# Editing a minibinder against a BsuPI domain protein

The target was an intracellular proteinase inhibitor BsuPI domain-containing protein from Pseudonocardiales, possibly a single domain of it.

Target sequence: MACTNEMLEVRAEVDVPQHRVGERVLLRLVVINISDRPCVRDLDPERLEIVVWSADGGTRLWSSNDCSSAKGAKPRTLAPGEPVASSVRWAGRTSEPGCPARRATVPAGEYRLLSRVDDVISGPTQFVRVS

Starting minibinder, 76 residues: MKYDLENLKNLTEFEEYELAEEFMKKYGLIDKDYDEMIMSDQLIKFFMKNYPKYKKQGKEGLEKLVEKLEEFIENQ

Predicted structure:
């Protein structure tokens, strides 16, 4: 049976809560079947997104989808309670839709990470960049 | 490659991703100029489970690992 949105919980994770400007950091999207039965969800990379926002949530700084066109159906059976994760090593630079070549280094400060599978969106996860 | 066989037992998740990304770029499984691709943790775990064995077999072993990774990516 297909996983409905109500059967899913999406989480955003960062491997370390604090890292230096200039270092890459591992950002993770986690999806969990929170229902009591197995279900199938297409985890096509096109349906996934990891996004870095300013601390106040007002400025979109980088998205995993801005410079990547990865796609291809990836149906996955999700057991009840089993986390399934996808990750990216973020370089700490900005991006914009259309992938313009000029990217700025994201400076030291506080930031929020969100992720989604289709329209199922995680809560925010805060992290810090230091000099 | 950045890590030798003795160091593979103690890698962090970040280092495992780094090694897998480096390998896949080297062998053309992902575009070497394309940065910040989302990769499934299941693929990275498969790579790390198999890499020590195939690395011990030298160049021919690593070529077999490339074929296994292509099959895994296609069937995932």
């Amino acid at each position: 049976m297909a996983c409905t949105n109500e059967m899913l919980e999406v989480r955003a994770e960062v491997d370390v809560p604090q890292h230096r400007v200039g270092e890459r950091v591992l950002l993770r999207l986690v999806v969990i079947n929170i229902s009591d039965r197995p279900c199938v969800r297409d985890l096509d990379p096109e349906r996934l997104e990891i996004v870095v926002w300013s601390a106040d949530g007002g400025t979109r700084l980088w998205s995993s989808n801005d410079c990547s066109s990865a796609k291809g159906a990836k149906p996955r059976t999700l057991a009840p309670g089993e986390p399934v994760a996808s990750s990216v090593r973020w370089a700490g630079r900005t991006s914009e839709p259309g992938c313009p070549a000029r990217r700025a280094t994201v400076p030291a400060g506080e930031y929020r990470l969100l992720s989604r599978v289709d329209d199922v969106i995680s809560g925010p996860t805060q992290f810090v960049r230091v000099s | 490659m950045k890590y030798d066989l003795e160091n593979l037992k103690n890698l962090t998740e970040f280092e495992e991703y780094e090694l897998a990304e480096e390998f896949m770029k080297k062998y053309g499984l992902i575009d070497k100029d394309y940065d910040e691709m989302i990769m499934s943790d299941q693929l990275i775990k498969f790579f790390m489970k198999n890499y020590p064995k195939y690395k011990k077999q030298g160049k021919e072993g690593l070529e077999k690992l490339v074929e296994k990774l292509e099959e895994f990516i296609e069937n995932q």

The target's site centered on a strand running from Ala85 to Trp90. It offered nonpolar surface at Leu26, Leu48, Ile50 and Trp62, and positive charge at Arg24, Arg28, Arg89, Arg93 and Arg103. The binder met it mainly with its first helix, the following loop and the start of its second helix. All structures and binding effects described here were computed by a predictive model, not measured.

1. The first candidate put tryptophan in place of Glu36 and asparagine in place of Met39 in the binder's loop. Predicted binding was greatly reduced relative to the parent sequence, meaning the best design so far. Glu36 had formed a salt bridge with target Arg103 and hydrogen bonds to Trp62 and the Ala91 backbone, while Met39 had paired backbone to backbone with target Ser87. The candidate could not be placed reliably, but trading an acid for a bulky ring plausibly hurt.

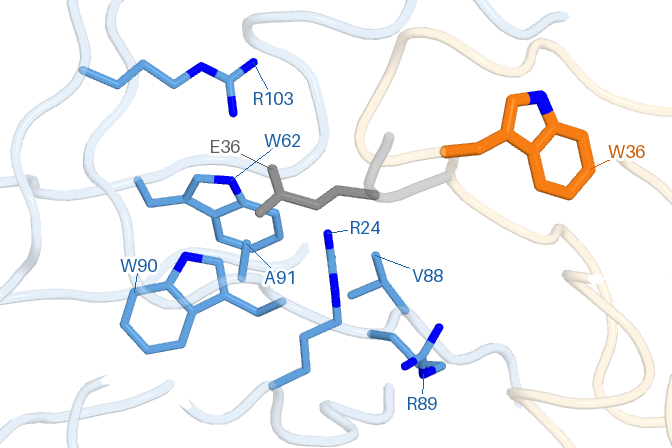
Tryptophan (orange) in place of Glu36 (gray), overlaid on the parent's pose, with target residues including Trp62 and Arg103 in blue. In every panel, a dashed line is a polar contact in that particular model; some don't hold up in repeat predictions, and the text doesn't count them.

2. With histidine in place of Tyr34 and leucine in place of Glu36, the design was a far poorer predicted binder. Tyr34 had rested against target Ser68 and hydrogen-bonded to the Ser69 backbone. The new contacts were uncertain, although leucine could supply neither the charge nor the side-chain hydrogen bonds of Glu36.

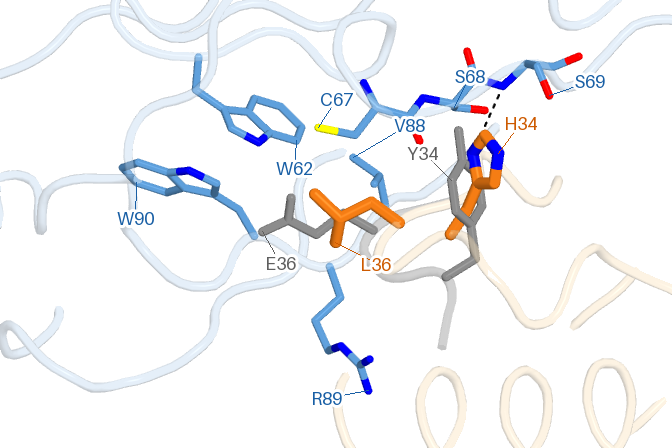
Histidine in place of Tyr34 and leucine in place of Glu36, near target Trp62, Ser68 and Ser69.

3. Asparagine in place of Asp35, with serine in place of Ile38, was strongly disfavored by the calculation. Asp35 had formed salt bridges with target Arg24 and Arg93, and Ile38 had lain against target Leu48, Ile50, Ser64 and Ser86. No dependable arrangement emerged; lost charge, lost hydrophobic bulk or both may have been responsible.

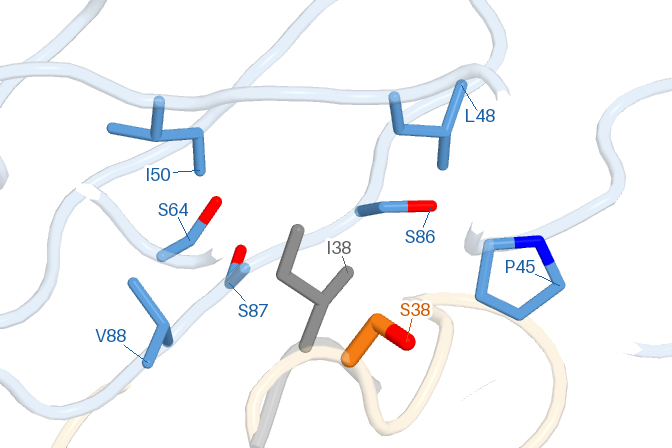
Serine in place of Ile38, overlaid on the parent's pose beside target Leu48 and Ile50.

4. Aspartate in place of Tyr17 and glutamine in place of Glu18, both in the first helix, were expected to reduce affinity. Tyr17 had covered target Leu26, Ser87 and Arg89 and hydrogen-bonded to Ser87, while Glu18 had paired with the charge of Arg89. The candidate's position was unresolved, but it had given up both a ring and an acid that suited this surface.

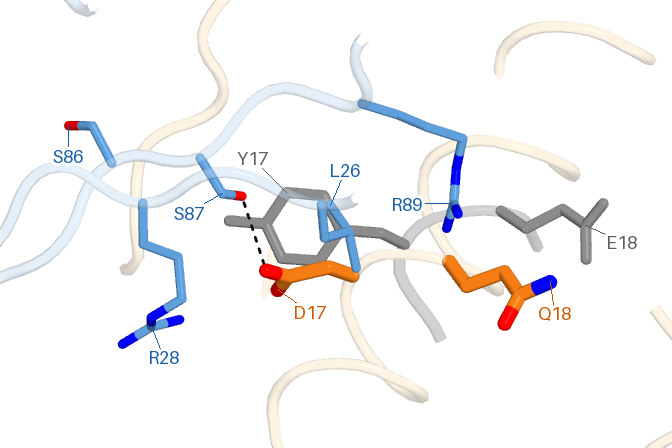
Aspartate in place of Tyr17 and glutamine in place of Glu18, near target Leu26, Ser87 and Arg89.

5. Next came phenylalanine in place of Tyr17 and arginine in place of Glu36, and predicted binding was sharply reduced. Phenylalanine lacked tyrosine's hydrogen-bonding hydroxyl, and arginine would have brought a positive charge toward target Arg103. Repulsion was a reasonable inference, though there was no trustworthy complex to confirm it.

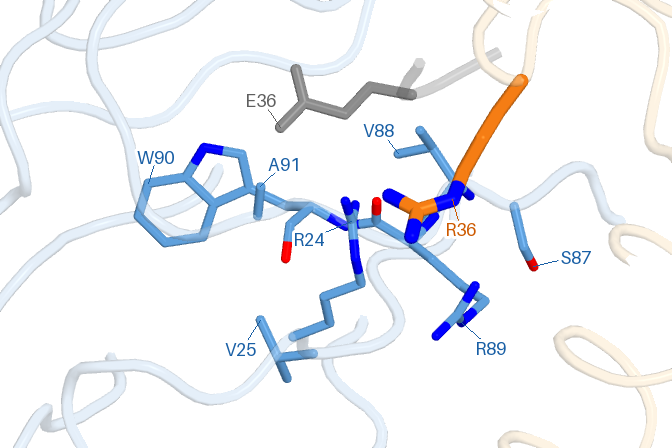
Arginine in place of Glu36, overlaid on the parent's pose near target Arg24, Trp90 and Ala91.

6. Lysine in place of Glu13, together with histidine in place of Tyr17, gave a much poorer predicted binder. Glu13 had made a salt bridge from the first helix to target Arg28, which lysine would be expected to repel. The new contacts could not be established, and this candidate alone did not separate the charge reversal from the ring change.

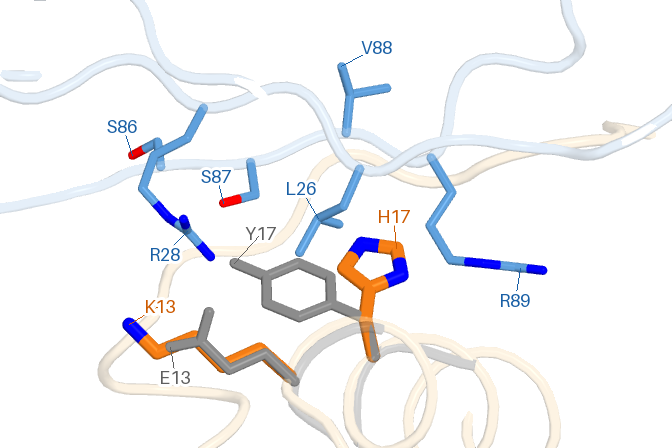
Lysine in place of Glu13 and histidine in place of Tyr17, overlaid on the parent's pose near target Arg28 and Ser87.

7. Leucine in place of Tyr34 and proline in place of Asp41 were heavily disfavored. From the second helix, Asp41 had formed a salt bridge with target Arg28, a hydrogen bond to Ser87 and a backbone hydrogen bond with Ala85. Proline had neither a charge nor a backbone NH to offer, and leucine removed the ring beside target Ser68. Either could have mattered, as the docking was uncertain.

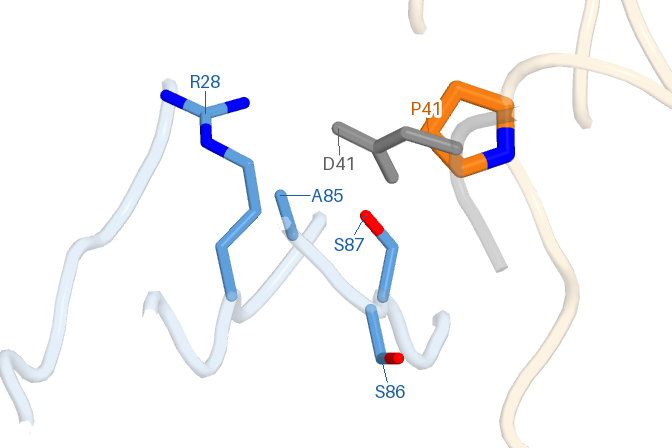
Proline in place of Asp41, near target Arg28, Ala85 and Ser87.

8. Isoleucine in place of Glu21, with proline in place of Asp35, was expected to reduce affinity greatly. The edits removed the acids paired with target Arg89 and with target Arg24 and Arg93, respectively. Proline may also have distorted the loop, but the model gave no firm placement to inspect.

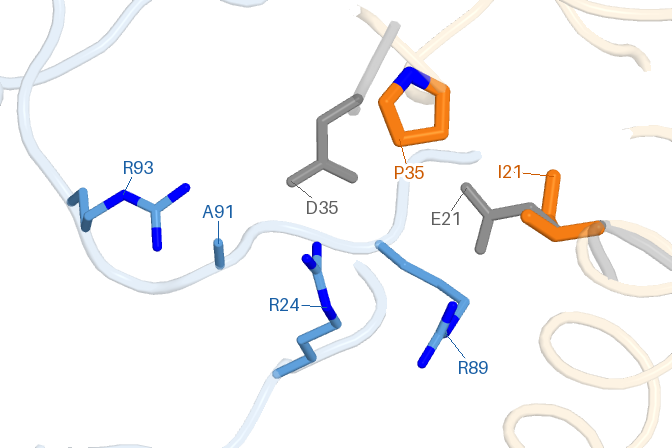
Isoleucine in place of Glu21 and proline in place of Asp35, overlaid on the parent's pose near target Arg24, Arg89 and Arg93.

9. A candidate with methionine in place of Glu36 and tyrosine in place of Met39 was a far poorer predicted binder. Its contacts were undetermined. Tyrosine could in principle have kept the backbone bond to target Ser87, so suspicion fell on position 36, where methionine offered length without charge.

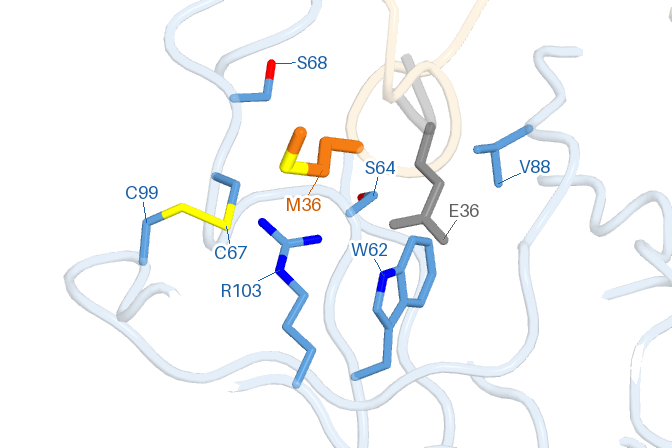
Methionine in place of Glu36, near target Trp62, Val88 and Arg103.

10. With glycine in place of Glu36 and proline in place of Asp41, predicted binding fell steeply. The acids that had engaged target Arg103 and Arg28 were both gone, and no reliable complex was found. Altered backbone flexibility may have added to the cost.

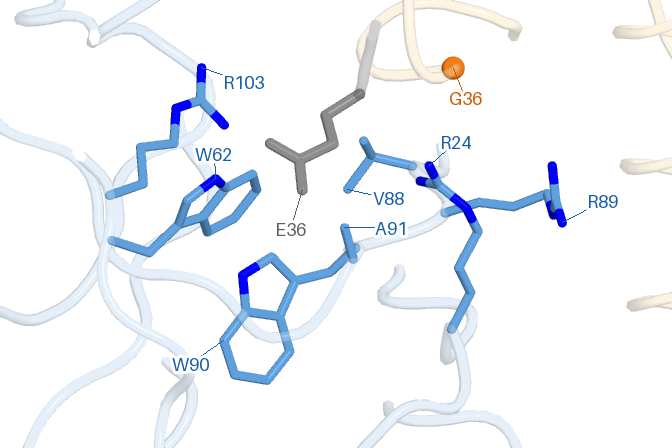
Glycine in place of Glu36, overlaid on the parent's pose near target Trp62, Trp90 and Arg103.

11. Histidine in place of Tyr17 and methionine in place of Ile38 were expected to enhance affinity greatly, and this candidate became the parent sequence. His17 still lay against target Leu26, Ser87 and Arg89, now hydrogen-bonding to the Ser87 backbone. Met38 retained target Leu48, Ile50 and Ser86 but left Ser64. Elsewhere, binder Gln42 settled against target Arg76, and binder Asp41 lost its hydrogen bond to Ser87. Flexible, unbranched methionine may have fitted the nonpolar patch better, and a smaller ring may have suited the strand, but neither edit was tested alone.

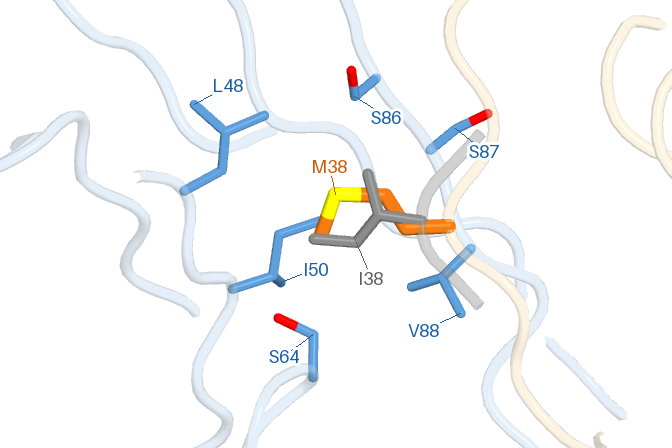
Methionine in place of Ile38, near target Leu48, Ile50 and Ser86.

12. Serine in place of Phe14, with glutamate in place of Asp41, was disfavored by the calculation. Phe14 had spread across target Arg24, Val25, Leu26 and Arg89, whereas serine only hydrogen-bonded to Arg89. Binder Glu21 also lost its salt bridge to that arginine. Glu41 gained a salt bridge with target Arg28, and binder Met38 reached target Val88, but these gains apparently did not repay the loss of the ring.

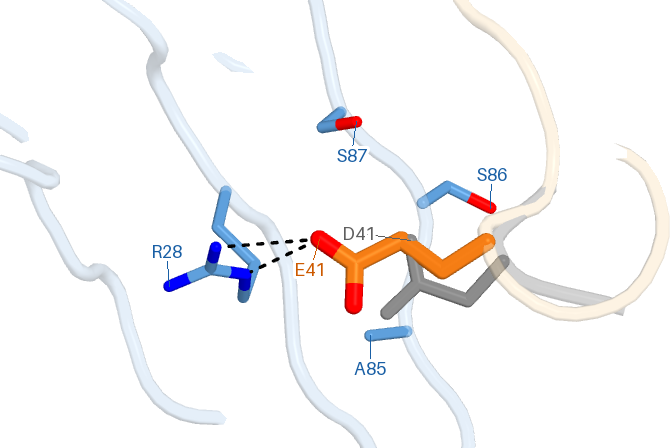
Glutamate in place of Asp41, near target Arg28, Ala85, Ser86 and Ser87.

13. Asparagine in place of Met37 and glutamate in place of Asp41 improved predicted binding, and both were carried into the new parent sequence. Loop position 37 only grazed target Ser87 and Val88, before and after. Glu41 kept the backbone bond to target Ala85 and made a salt bridge with Arg28 that Asp41 lacked in the previous parent, probably helped by its extra length. Binder Glu13 lost its own bridge to Arg28, and binder Gln42 its packing against Arg76. Binder His17 moved its hydrogen bond to the Ser87 side chain and met Val88, while binder Asp35 leaned on Arg24. The gain could not be assigned to one edit.

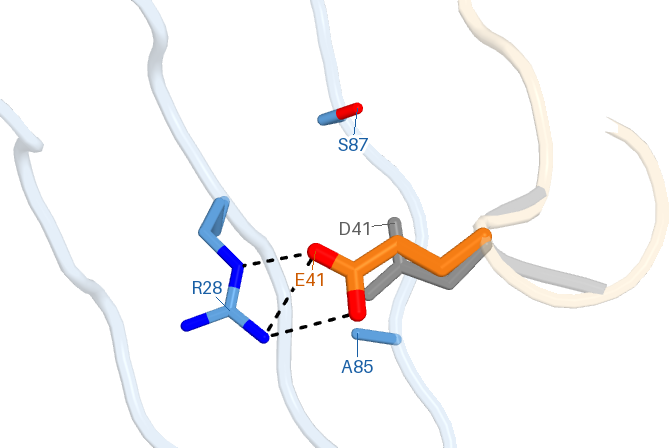
Glutamate in place of Asp41, beside target Arg28, Ala85 and Ser87.

14. Tyrosine in place of His17, with glutamine in place of Glu18, made a much poorer predicted binder. Both positions kept their packing, but the hydrogen bond from position 17 to target Ser87 disappeared, as did that from binder Gln42 to target Arg76. Binder Glu13 regained its bridge to target Arg28. The lost bonds and reduced negative charge near target Arg89 may have contributed, though the contacts only partly explained so large a drop.

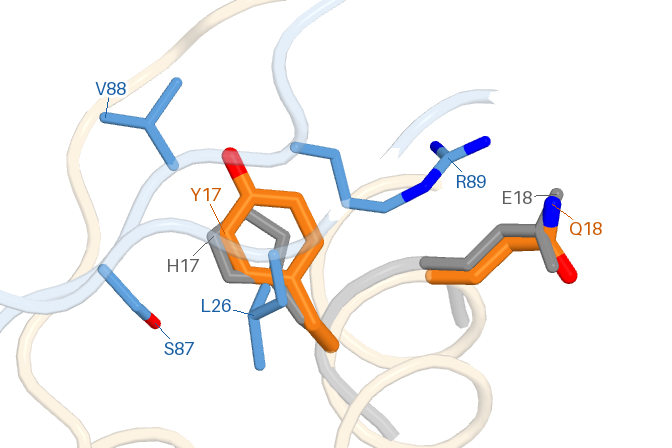
Tyrosine in place of His17 and glutamine in place of Glu18, near target Leu26, Ser87 and Arg89.

15. Glutamate in place of Lys26 and proline in place of Ser40 left predicted binding essentially unchanged, so the parent sequence was retained. Binder position 26, in the first helix, had no persistent contact with the target, and loop position 40 merely brushed target Ala85 and Ser86 with either side chain. Binder His17 switched to the Ser87 backbone and Met38 drew away from target Val88, with little apparent consequence.

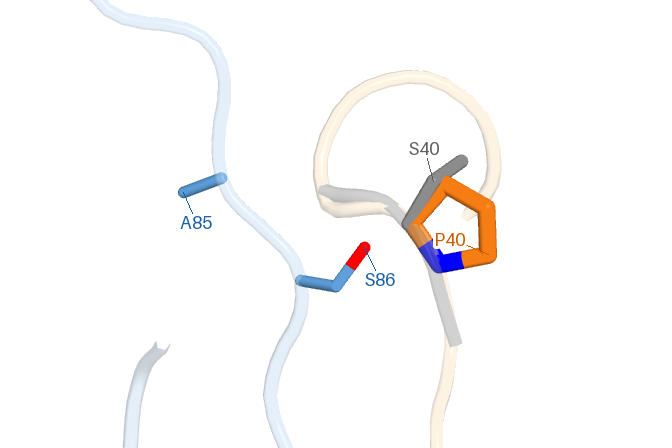
Proline in place of Ser40, near target Ala85 and Ser86.

16. Glutamine in place of Glu21 and leucine in place of Glu36 were strongly disfavored by the calculation. These glutamates had formed salt bridges with target Arg89 and Arg103, respectively. The candidate could not be positioned with confidence, as with every other replacement of Glu36.

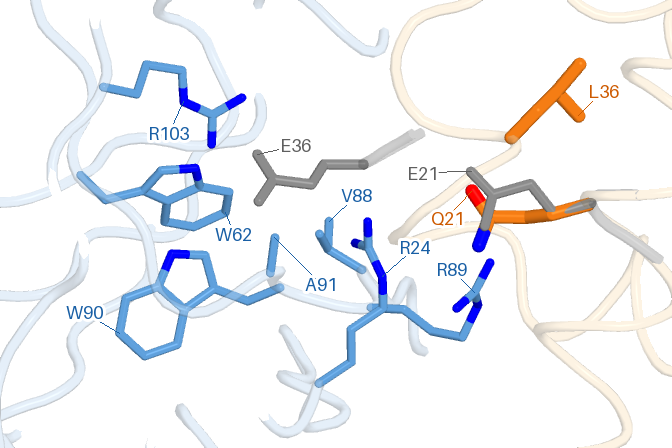
Glutamine in place of Glu21 and leucine in place of Glu36, overlaid on the parent's pose near target Trp62, Arg89 and Arg103.

The best design overall was candidate 13, carrying His17, Asn37, Met38 and Glu41. It was a far better predicted binder than the starting design, and its interface was modelled with confidence.

Final sequence: MKYDLENLKNLTEFEEHELAEEFMKKYGLIDKDYDENMMSEQLIKFFMKNYPKYKKQGKEGLEKLVEKLEEFIENQ

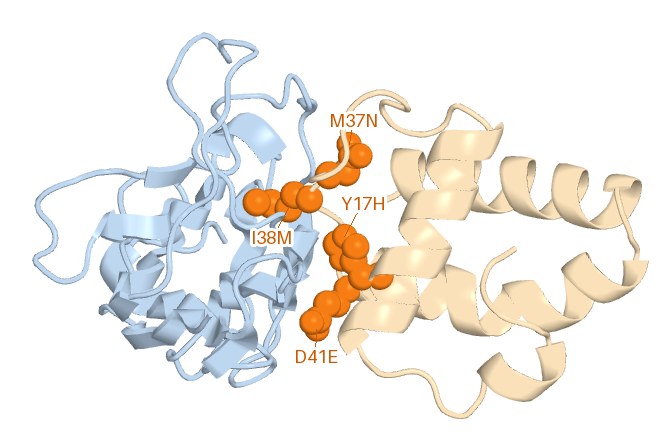
The whole final complex, with the target pale blue, the binder pale orange and side chains that differ from the start as orange spheres.

The predictions favored a binder that answered the target's arginines with acids: Glu36 for Arg103, Asp35 for Arg24 and Arg93, Glu21 for Arg89 and Glu41 for Arg28. The case for Glu36 was the most consistent, although edits always came in pairs, so each preference remained an inference. For packing, the favored combination was aromatic Phe14 and hydrogen-bonding His17 over target Leu26 and Arg89, with hydrophobic Met38 against target Leu48 and Ile50. Backbone bonds from binder positions 39 and 41 tied the design to the target's strand. The calculation disfavored candidates that neutralized or reversed interface acids, including Glu13 and Glu18, shrank position 14 or 38 to serine, or placed proline at 35 or 41.